# Changing an antibody Fv against an abortive infection protein-like domain

The target, an abortive infection protein-like C-terminal domain-containing protein from Micrococcales (possibly one domain of it): MGNRCVGVLEALSAHVYDPAVHCPPGATVPPVDRTDIRIGAYIDQRLPGKSNEELRGLTKKASALSHKMKHSPKADRTTTGITADAVILLANILRRLEDG

The starting Fv: VH: DVQLQESGPSLVKPSQTLSLTCSVTGDSVSLFGWSWIRKFPGNRLEYMGYVSFDGDTDYNPSLKSRISITRDTSKNQYYLDLNSVTTEDTATYYCANTSMSYWGQGTLVTVSA VL: DIVLTQSPATLSVTPGNSVSLSCRASQSVDDLLHWYQQKSHESPRLLIKFGKFRRSGIPSRFSGSGSGTDFTLSINSVETEDFGMYFCQQKHGSNRTFGGGTKLEIK

The predicted pose of the binder on its target:
Amino acid sequence: MGNRCVGVLEALSAHVYDPAVHCPPGATVPPVDRTDIRIGAYIDQRLPGKSNEELRGLTKKASALSHKMKHSPKADRTTTGITADAVILLANILRRLEDG
Amino acid sequence: DVQLQESGPSLVKPSQTLSLTCSVTGDSVSLFGWSWIRKFPGNRLEYMGYVSFDGDTDYNPSLKSRISITRDTSKNQYYLDLNSVTTEDTATYYCANTSMSYWGQGTLVTVSA
Amino acid sequence: DIVLTQSPATLSVTPGNSVSLSCRASQSVDDLLHWYQQKSHESPRLLIKFGKFRRSGIPSRFSGSGSGTDFTLSINSVETEDFGMYFCQQKHGSNRTFGGGTKLEIK
């Protein structure tokens, strides 16, 4: 269950993150397992400006929650379920940005 | 990596429906959206439309009354149907992902009586 | 629809020289402008994303610049494999459109 969520996020991150676009010149490319950093950079590029502040914040918080829970194996059933829902939301946001 | 391949007839008669299949490997058709593009004689490219990850469609307004893009996620394929074709629909048809970073090889469809 | 006007329509160049291709949009497309190359009997190939970012695997002699309405694709020291058609494409409007293309040919 947890490995499938990690795999989905890494696959989505790999699909949307492009170092040529999202990694500043001279910076170190984030590792593939830092999906939170990769997705954050993608979102900053795709959802710029004040009018997107809430959507950008939602996406970044969902990404941060997913990253935190990947490193916190003692989560109870309710928190695990909410995190899975956050991963689904994140996946749908990324897919809508790529499709639109 | 992602590979796309068009298949279908190379010759269609006027007033018939042009139907093409795009077979996708290396990625799931349900993960992101997929598009159709065509190139007319004379090197003009036209974006035809796409089907999104959730099955919604968005079509070029000039084709909206004649076009249908559908998918079958179980076969990992998506399809183009273009109704009531004329000789002006003669073109090379390409399937591509929505970012148009992966393209099929293209298939020439001639509309001729 | 957003109209993309590419100029020149044909550009003749001796290999080794550098060229610039223009794409002008009828209204701002922000940075949602991409460049494609299409050689004879091949599928289009994505070169430049978002006006300026070279796709992985594209030679460094290709570069892009511009935003809003005016975009440029530059090819430093053109090589023989570079001849063919070049298209810009926008994703800002409700309908995605391509420019009419620039044919790059040997002088």
């Amino acid at each position: 269950m947890g490995n499938r969520c990690v795999g989905v996020l890494e696959a989505l991150s790999a699909h949307v993150y492009d170092p040529a676009v999202h990694c500043p010149p001279g910076a170190t490319v984030p590792p593939v397992d830092r999906t939170d950093i990769r997705i954050g950079a993608y979102i900053d590029q795709r959802l710029p400006g004040k009018s997107n502040e809430e959507l950008r914040g939602l996406t970044k918080k969902a990404s941060a929650l997913s990253h935190k829970m990947k490193h916190s194996p003692k989560a109870d059933r309710t928190t695990t379920g909410i995190t899975a829902d956050a991963v689904i939301l994140l996946a749908n946001i990324l897919r809508r940005l790529e499709d639109g | 990596d992602v590979q796309l391949q068009e298949s279908g007839p190379s010759l269609v008669k006027p007033s018939q429906t042009l139907s093409l299949t795009c077979s996708v490997t290396g990625d799931s058709v349900s993960l992101f959206g997929w598009s159709w593009i065509r190139k007319f004689p004379g090197n003009r490219l036209e974006y035809m439309g796409y089907v999104s990850f959730d099955g919604d469609t968005d079509y070029n307004p000039s084709l909206k009354s004649r076009i249908s893009i559908t998918r079958d996620t179980s076969k990992n394929q998506y399809y183009l149907d273009l109704n009531s074709v004329t000789t002006e629909d003669t073109a090379t048809y390409y399937c591509a992902n929505t970012s148009m970073s992966y393209w099929g090889q293209g298939t020439l469809v001639t509309v001729s009586a | 629809d957003i109209v993309l006007t590419q100029s020149p329509a044909t550009l003749s160049v001796t290999p080794g020289n550098s060229v610039s291709l223009s794409c002008r949009a009828s209204q701002s497309v922000d940075d949602l402008l991409h460049w494609y190359q299409q050689k004879s009997h091949e599928s289009p190939r994505l070169l430049i994303k978002f006006g300026k970012f070279r796709r992985s695997g594209i030679p460094s002699r290709f570069s892009g610049s511009g935003s809003g309405t005016d975009f440029t694709l530059s090819i430093n020291s053109v090589e023989t494999e570079d001849f063919g058609m070049y298209f810009c494409q926008q994703k800002h409007g409700s309908n995605r459109t391509f420019g009419g293309g620039t044919k790059l040919e040997i002088k």

Binder residues carry HC (heavy chain) or LC (light chain) and are numbered sequentially along each chain; unprefixed residues are the target's. The site is mostly helical. The HC loops cover a nonpolar patch at L12 and V16, along with H15 and the charged run R95, R96, E98 and D99. The LC reaches D18, V21, Q45 and R46.

All structures and binding effects here are computed, not measured. Each step changes the parent, the best design so far, which stays in place unless outperformed.

## Step 1: LC F50→Y + LC R96→G

What follows from adding a hydroxyl in CDR-L2 and removing a side chain in CDR-L3?

The variant underperforms in silico and has no reliable pose. In the parent, LC F50 rests against Q45 and R46, while LC R96 hydrogen-bonds to the D99 backbone. Glycine cannot supply that reach, though either change could be responsible.

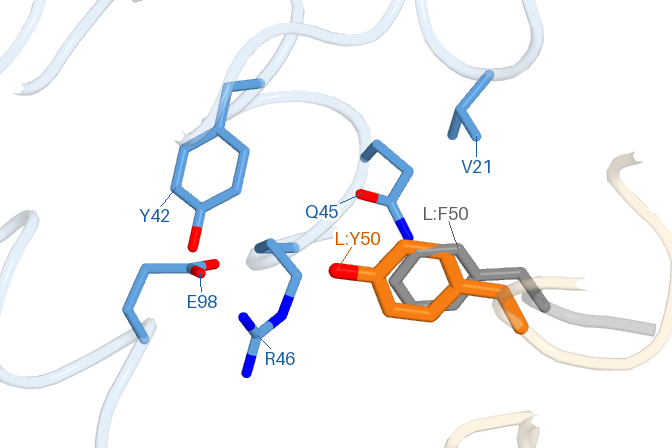
LC F50→Y near Q45 and R46, with the old side chain gray, the new one orange and target residues blue. In every panel, a dashed line is a polar contact in that particular model; the description keeps to bonds found in a majority of the models.

## Step 2: HC G33→D + HC D54→H

How does the Fv fare with an acid added to CDR-H1 and one removed from CDR-H2?

It is predicted to bind much more weakly, and cannot be placed with confidence. The parent's HC G33 backbone bonds to D99, so aspartate there may bring like charges together. Histidine is also a poor substitute in the HC D54 salt bridge to R96.

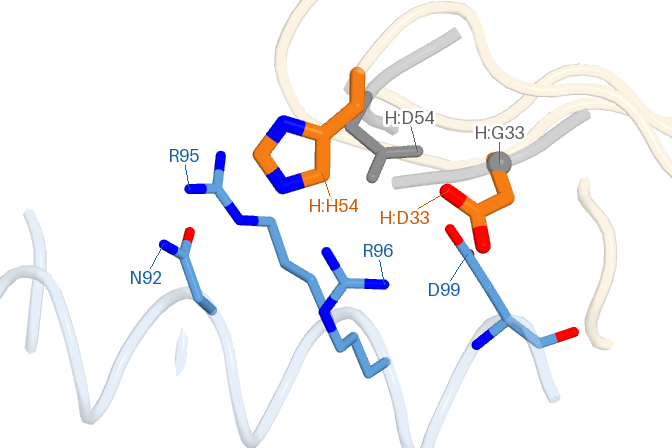
HC G33→D + HC D54→H near R96 and D99, overlaid on the parent's pose.

## Step 3: HC F32→Q

What happens when this CDR-H1 ring becomes an amide?

The change is predicted to weaken binding. HC F32 lies against L12, H15, V16, R95 and E98. The variant's pose is uncertain, but a smaller, polar side chain probably covers this partly greasy surface poorly.

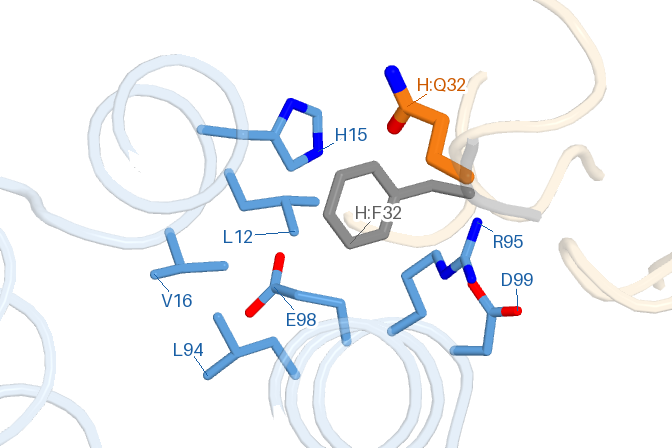
HC F32→Q among L12, H15, V16 and R95, overlaid on the parent's pose.

## Step 4: HC L31→Y + HC F53→R

What if CDR-H1 gains a ring and CDR-H2 trades one for a charge?

This pair underperforms in silico, with no dependable pose. HC L31 touches L12 in the parent, and HC F53 sits against N92, R95 and R96. An arginine beside two target arginines may be repelled; the tyrosine's share is unknown.

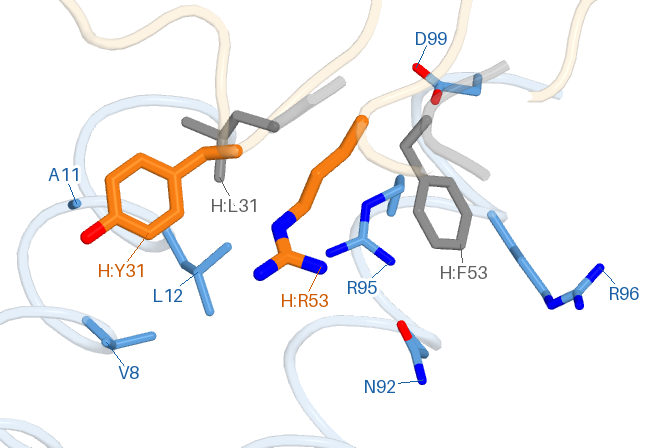
HC L31→Y + HC F53→R near L12, R95 and R96.

## Step 5: HC D27→R + LC F53→I

How do a CDR-H1 charge reversal and a branched CDR-L2 residue compare with the parent?

Predicted binding is far weaker, and the new contacts are unresolved. In the parent, HC D27 only grazes H15, and LC F53 covers V21. Those modest contacts do not readily explain so large a drop.

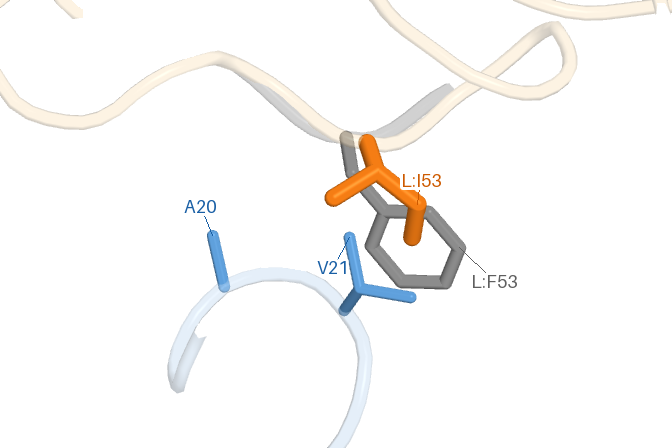
LC F53→I beside A20 and V21, overlaid on the parent's pose.

## Step 6: HC F32→L + LC K49→L

What does leucine do in CDR-H1 and the LC framework?

The two changes are predicted to weaken binding and leave the pose unsettled. Leucine offers less surface than HC F32 to the L12 patch, and cannot make the LC K49 salt bridge to D18. Either loss could matter.

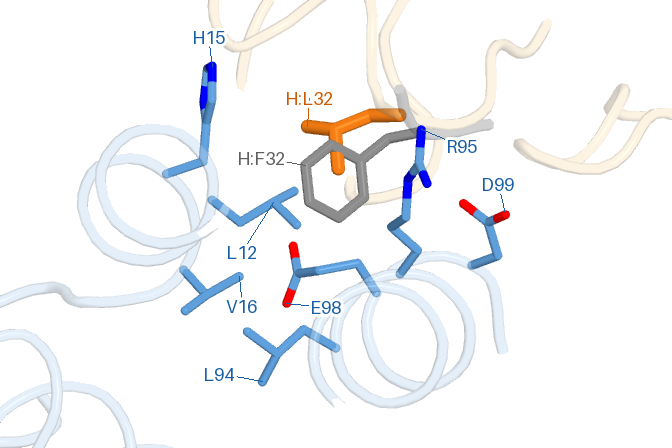
HC F32→L among L12, H15 and V16.

## Step 7: HC T98→N + HC M100→L

How does CDR-H3 respond to these substitutions?

Predicted binding is about unchanged, so the parent stays. Like threonine, HC N98 touches and hydrogen-bonds to D99, but its backbone partner shifts from E98 to D99. HC Y50 also gains a bond to the D99 backbone. Neither residue at HC 100 makes steady contact. One small polar side chain apparently substitutes for another at HC 98.

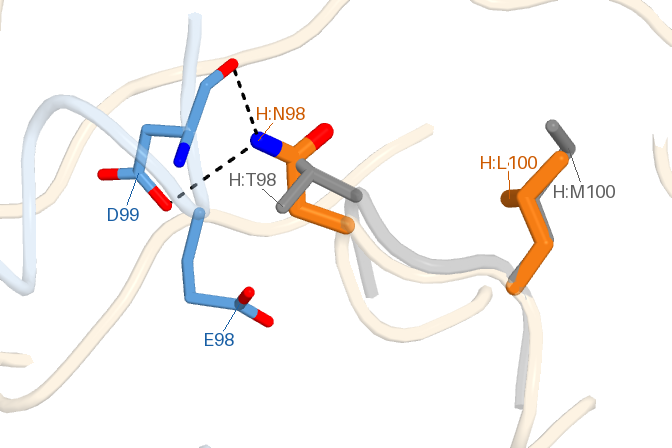
HC T98→N + HC M100→L, shown with E98 and D99.

## Step 8: HC F53→M

What is the effect of methionine at this CDR-H2 position?

The variant underperforms badly in silico, without a trustworthy pose. HC F53 lies along N92, R95 and R96, and its backbone bonds to D99. Nonpolar character alone seems insufficient: a flat ring probably suits the arginines better than a flexible chain.

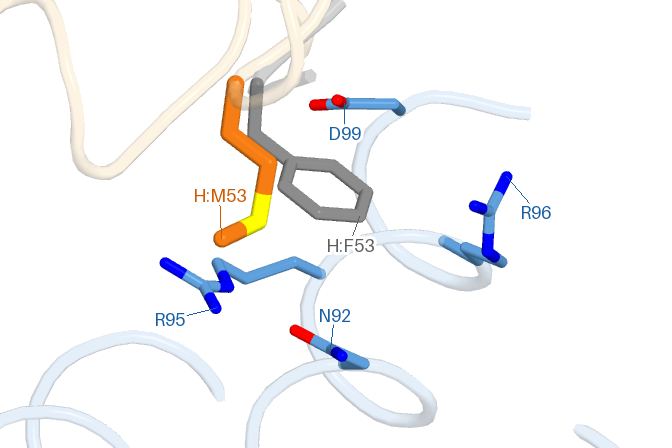
HC F53→M near N92, R95 and R96, overlaid on the parent's pose.

## Step 9: HC S52→T + LC F53→R

What comes of an extra methyl in CDR-H2 and a charge in CDR-L2?

The design is predicted to bind more weakly, and its placement is uncertain. HC S52 only brushes D99 in the parent. Arginine may be a poor replacement for the LC F53 ring against nonpolar V21, but the changes are not separated.

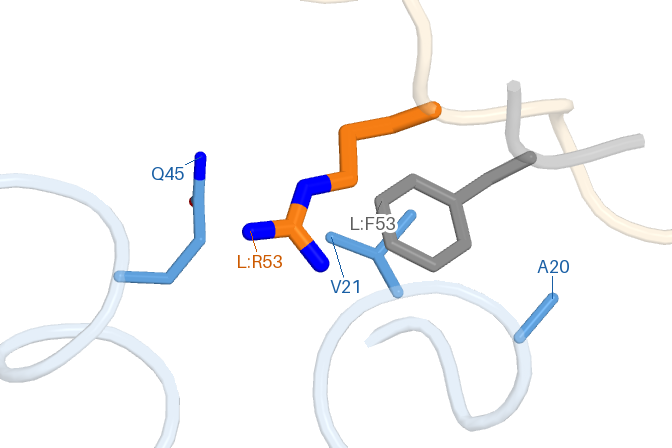
LC F53→R near A20, V21 and Q45.

## Step 10: HC F32→Y + HC Y50→R

How does tyrosine in CDR-H1 combine with arginine in CDR-H2?

The variant roughly ties with the parent in silico and is set aside. HC Y32 keeps only L12 and H15 from the old ring's contacts. HC R50 bonds to the D99 backbone, where tyrosine leaned on that residue, while HC T98 and LC K91 lose their bonds to the E98 backbone. The new bond may offset the losses.

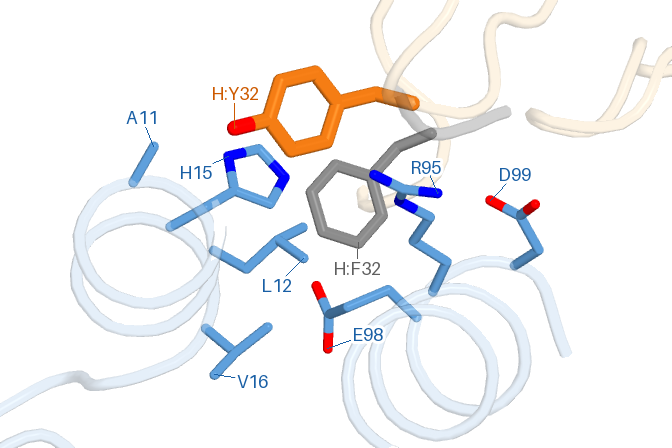
HC F32→Y near L12, H15 and V16.

## Step 11: HC T98→Y + LC F50→Q

What happens when CDR-H3 gains a ring and CDR-L2 loses one?

Binding is predicted to weaken sharply, and no convincing pose emerges. Tyrosine may be too bulky for the spot where HC T98 bonds to E98 and D99. Glutamine also removes the LC F50 ring from Q45 and R46.

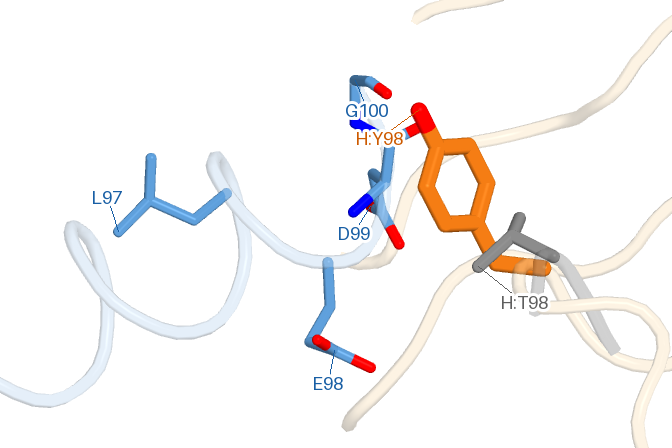
HC T98→Y near E98 and D99, overlaid on the parent's pose.

## Step 12: HC S30→T + HC S52→R

What results from enlarging a serine in both CDR-H1 and CDR-H2?

This variant outperforms in silico and becomes the parent. Both serines made only glancing contact. Now the HC T30 backbone bonds to R95, and HC R52 lies against acidic D99, although near the like charge of R96. HC L31 gains H15, and HC Y50 bonds to the D99 backbone.

These gains apparently outweigh losing the HC F53 contact and HC D54 salt bridge with R96, plus the HC T98 bond to E98. Neither change can take sole credit.

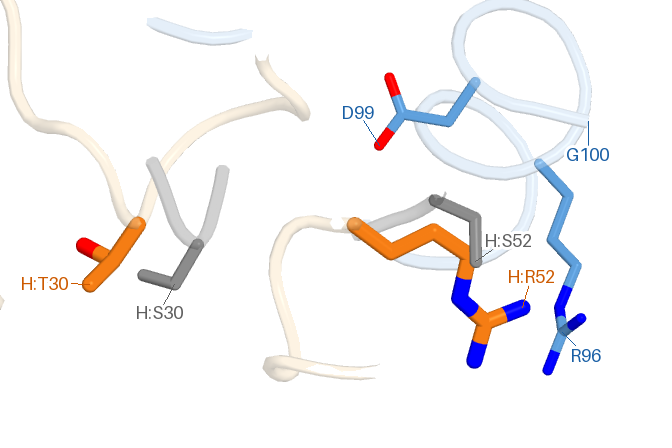
HC S52→R + HC S30→T, shown with R96, D99 and G100.

## Step 13: HC F32→M + HC Y50→N

How does the Fv fare when two HC rings are replaced?

Predicted binding holds roughly level, and the parent stays. HC M32 keeps all the ring's partners except V16, suggesting that a long nonpolar chain can serve here. HC N50 gives up steady contact with D99, HC L31 loses H15, and LC K91 nears the like charge of R46. The contacts do not explain why this costs so little.

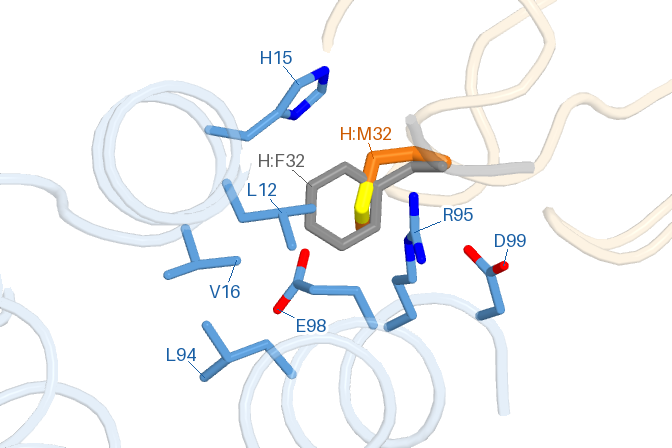
HC F32→M among L12, H15, R95 and E98.

## Step 14: HC R52→E + LC F53→G

What follows a CDR-H2 charge reversal paired with glycine in CDR-L2?

The pair is predicted to weaken binding greatly, leaving no credible pose. Glutamate would put a negative charge where HC R52 meets D99, and glycine removes the LC side chain covering V21. Both may contribute.

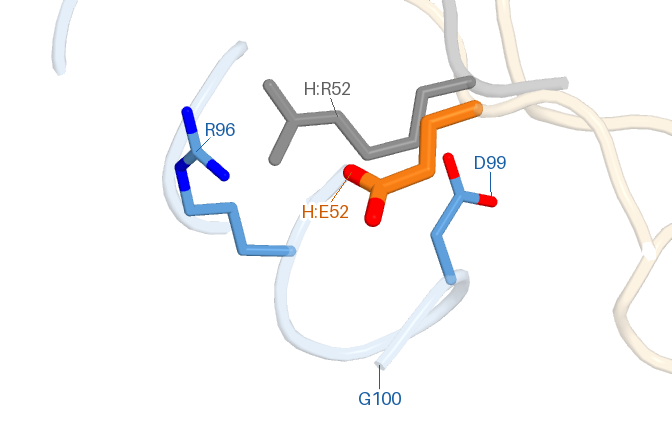
HC R52→E near R96, D99 and G100.

## Step 15: HC R52→S + LC F53→Y

What if serine returns to CDR-H2 while CDR-L2 gains a hydroxyl?

The variant underperforms in silico. HC S52 scarcely reaches D99, whereas LC Y53 keeps V21 and adds A20, and HC D54 regains its salt bridge to R96. Losing the arginine's contact with D99 is a plausible cause, though the hydroxyl may also cost something.

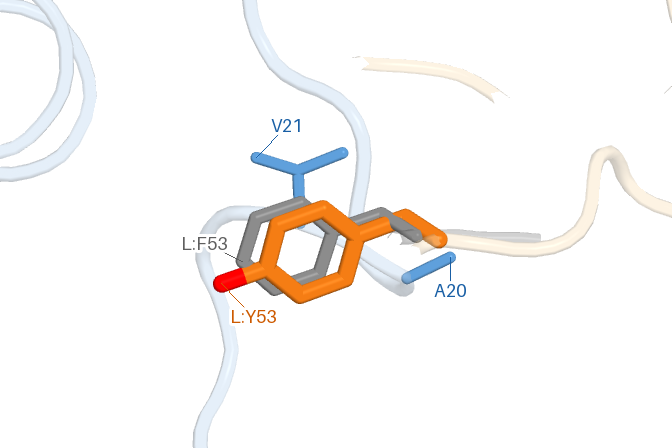
LC F53→Y beside A20 and V21.

## Step 16: HC L31→F

What does phenylalanine do at this CDR-H1 position?

It is predicted to strengthen binding, and this design becomes the parent. Like the leucine it replaces, HC F31 touches A11, L12 and H15 and bonds to R95 through its backbone. The larger ring may fill this surface better. Elsewhere, HC F53 and HC D54 re-engage R96, and LC F53 adds A20. Step 4 also put a ring here, but with a hydroxyl and a second change.

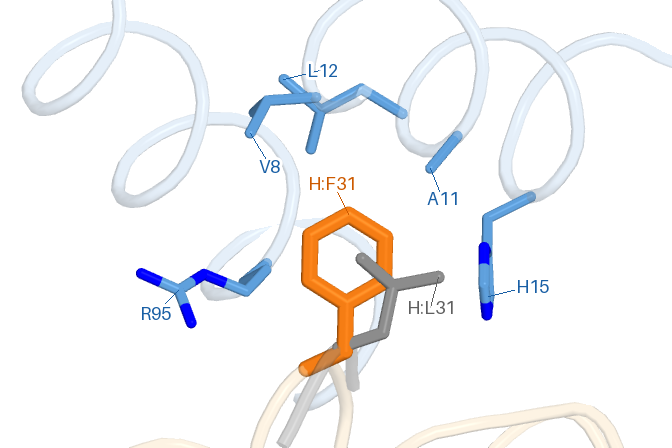
HC L31→F near A11, L12, H15 and R95.

## Step 17: HC S99→K + LC K49→R

How do lysine in CDR-H3 and arginine in the LC framework compare with the parent?

The variant is predicted to bind more tightly and is carried forward. HC S99 only skimmed E98, whereas HC K99 hydrogen-bonds to the H15 backbone. LC R49 keeps the D18 salt bridge and touches V21, which the parent's lysine does not. Longer reach may help at both positions, but their shares are unknown.

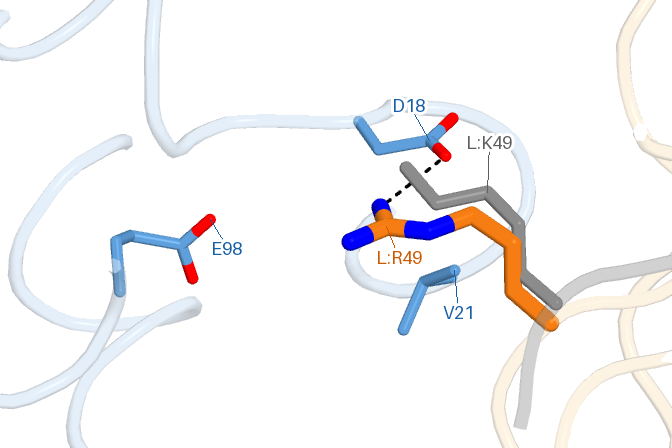
LC K49→R near D18 and V21.

## The resulting design

The best design overall comes from step 17: VH: DVQLQESGPSLVKPSQTLSLTCSVTGDSVTFFGWSWIRKFPGNRLEYMGYVRFDGDTDYNPSLKSRISITRDTSKNQYYLDLNSVTTEDTATYYCANTKMSYWGQGTLVTVSA VL: DIVLTQSPATLSVTPGNSVSLSCRASQSVDDLLHWYQQKSHESPRLLIRFGKFRRSGIPSRFSGSGSGTDFTLSINSVETEDFGMYFCQQKHGSNRTFGGGTKLEIK

It carries HC S30→T + HC L31→F + HC S52→R + HC S99→K + LC K49→R. It far outperforms the starting Fv in silico, with a moderately confident predicted interface.

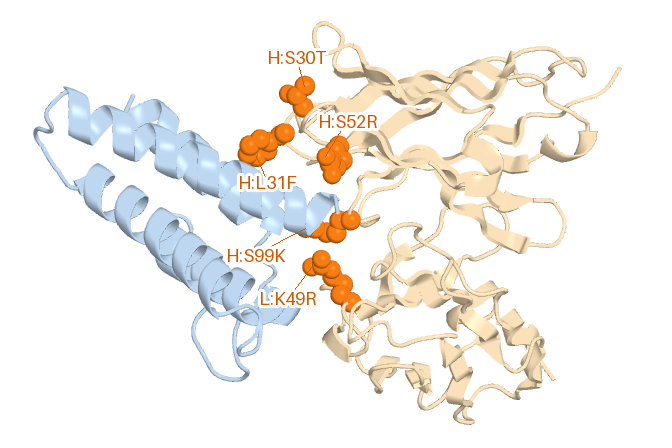
The whole final complex, with the target pale blue, the binder pale orange and side chains that differ from the start as orange spheres.

## What this target wants from a binder

The predictions favor large nonpolar side chains over A11, L12, H15 and V16: phenylalanine at HC 31 and HC 32, with tyrosine or methionine tolerated at HC 32 in the pairs tried. They favor the HC F53 ring against R95 and R96, with HC D54 supplying a salt bridge.

D99 is the polar hub. The favored arrangement surrounds it with HC G33, HC R52, a small hydrogen-bonding residue at HC 98, LC R96 and the more replaceable HC Y50. HC T30 bonds to R95, and HC K99 reaches H15. On the LC, the predictions favor a positive residue at position 49 for D18, and phenylalanines at 50 and 53 over A20, V21, Q45 and R46.

Taken singly, glutamine at HC 32 and methionine at HC 53 are predicted to weaken binding. Acids or a bulky HC 98 beside D99, and loss of the LC rings or positive charges, also look worth avoiding, though that evidence comes only from paired changes.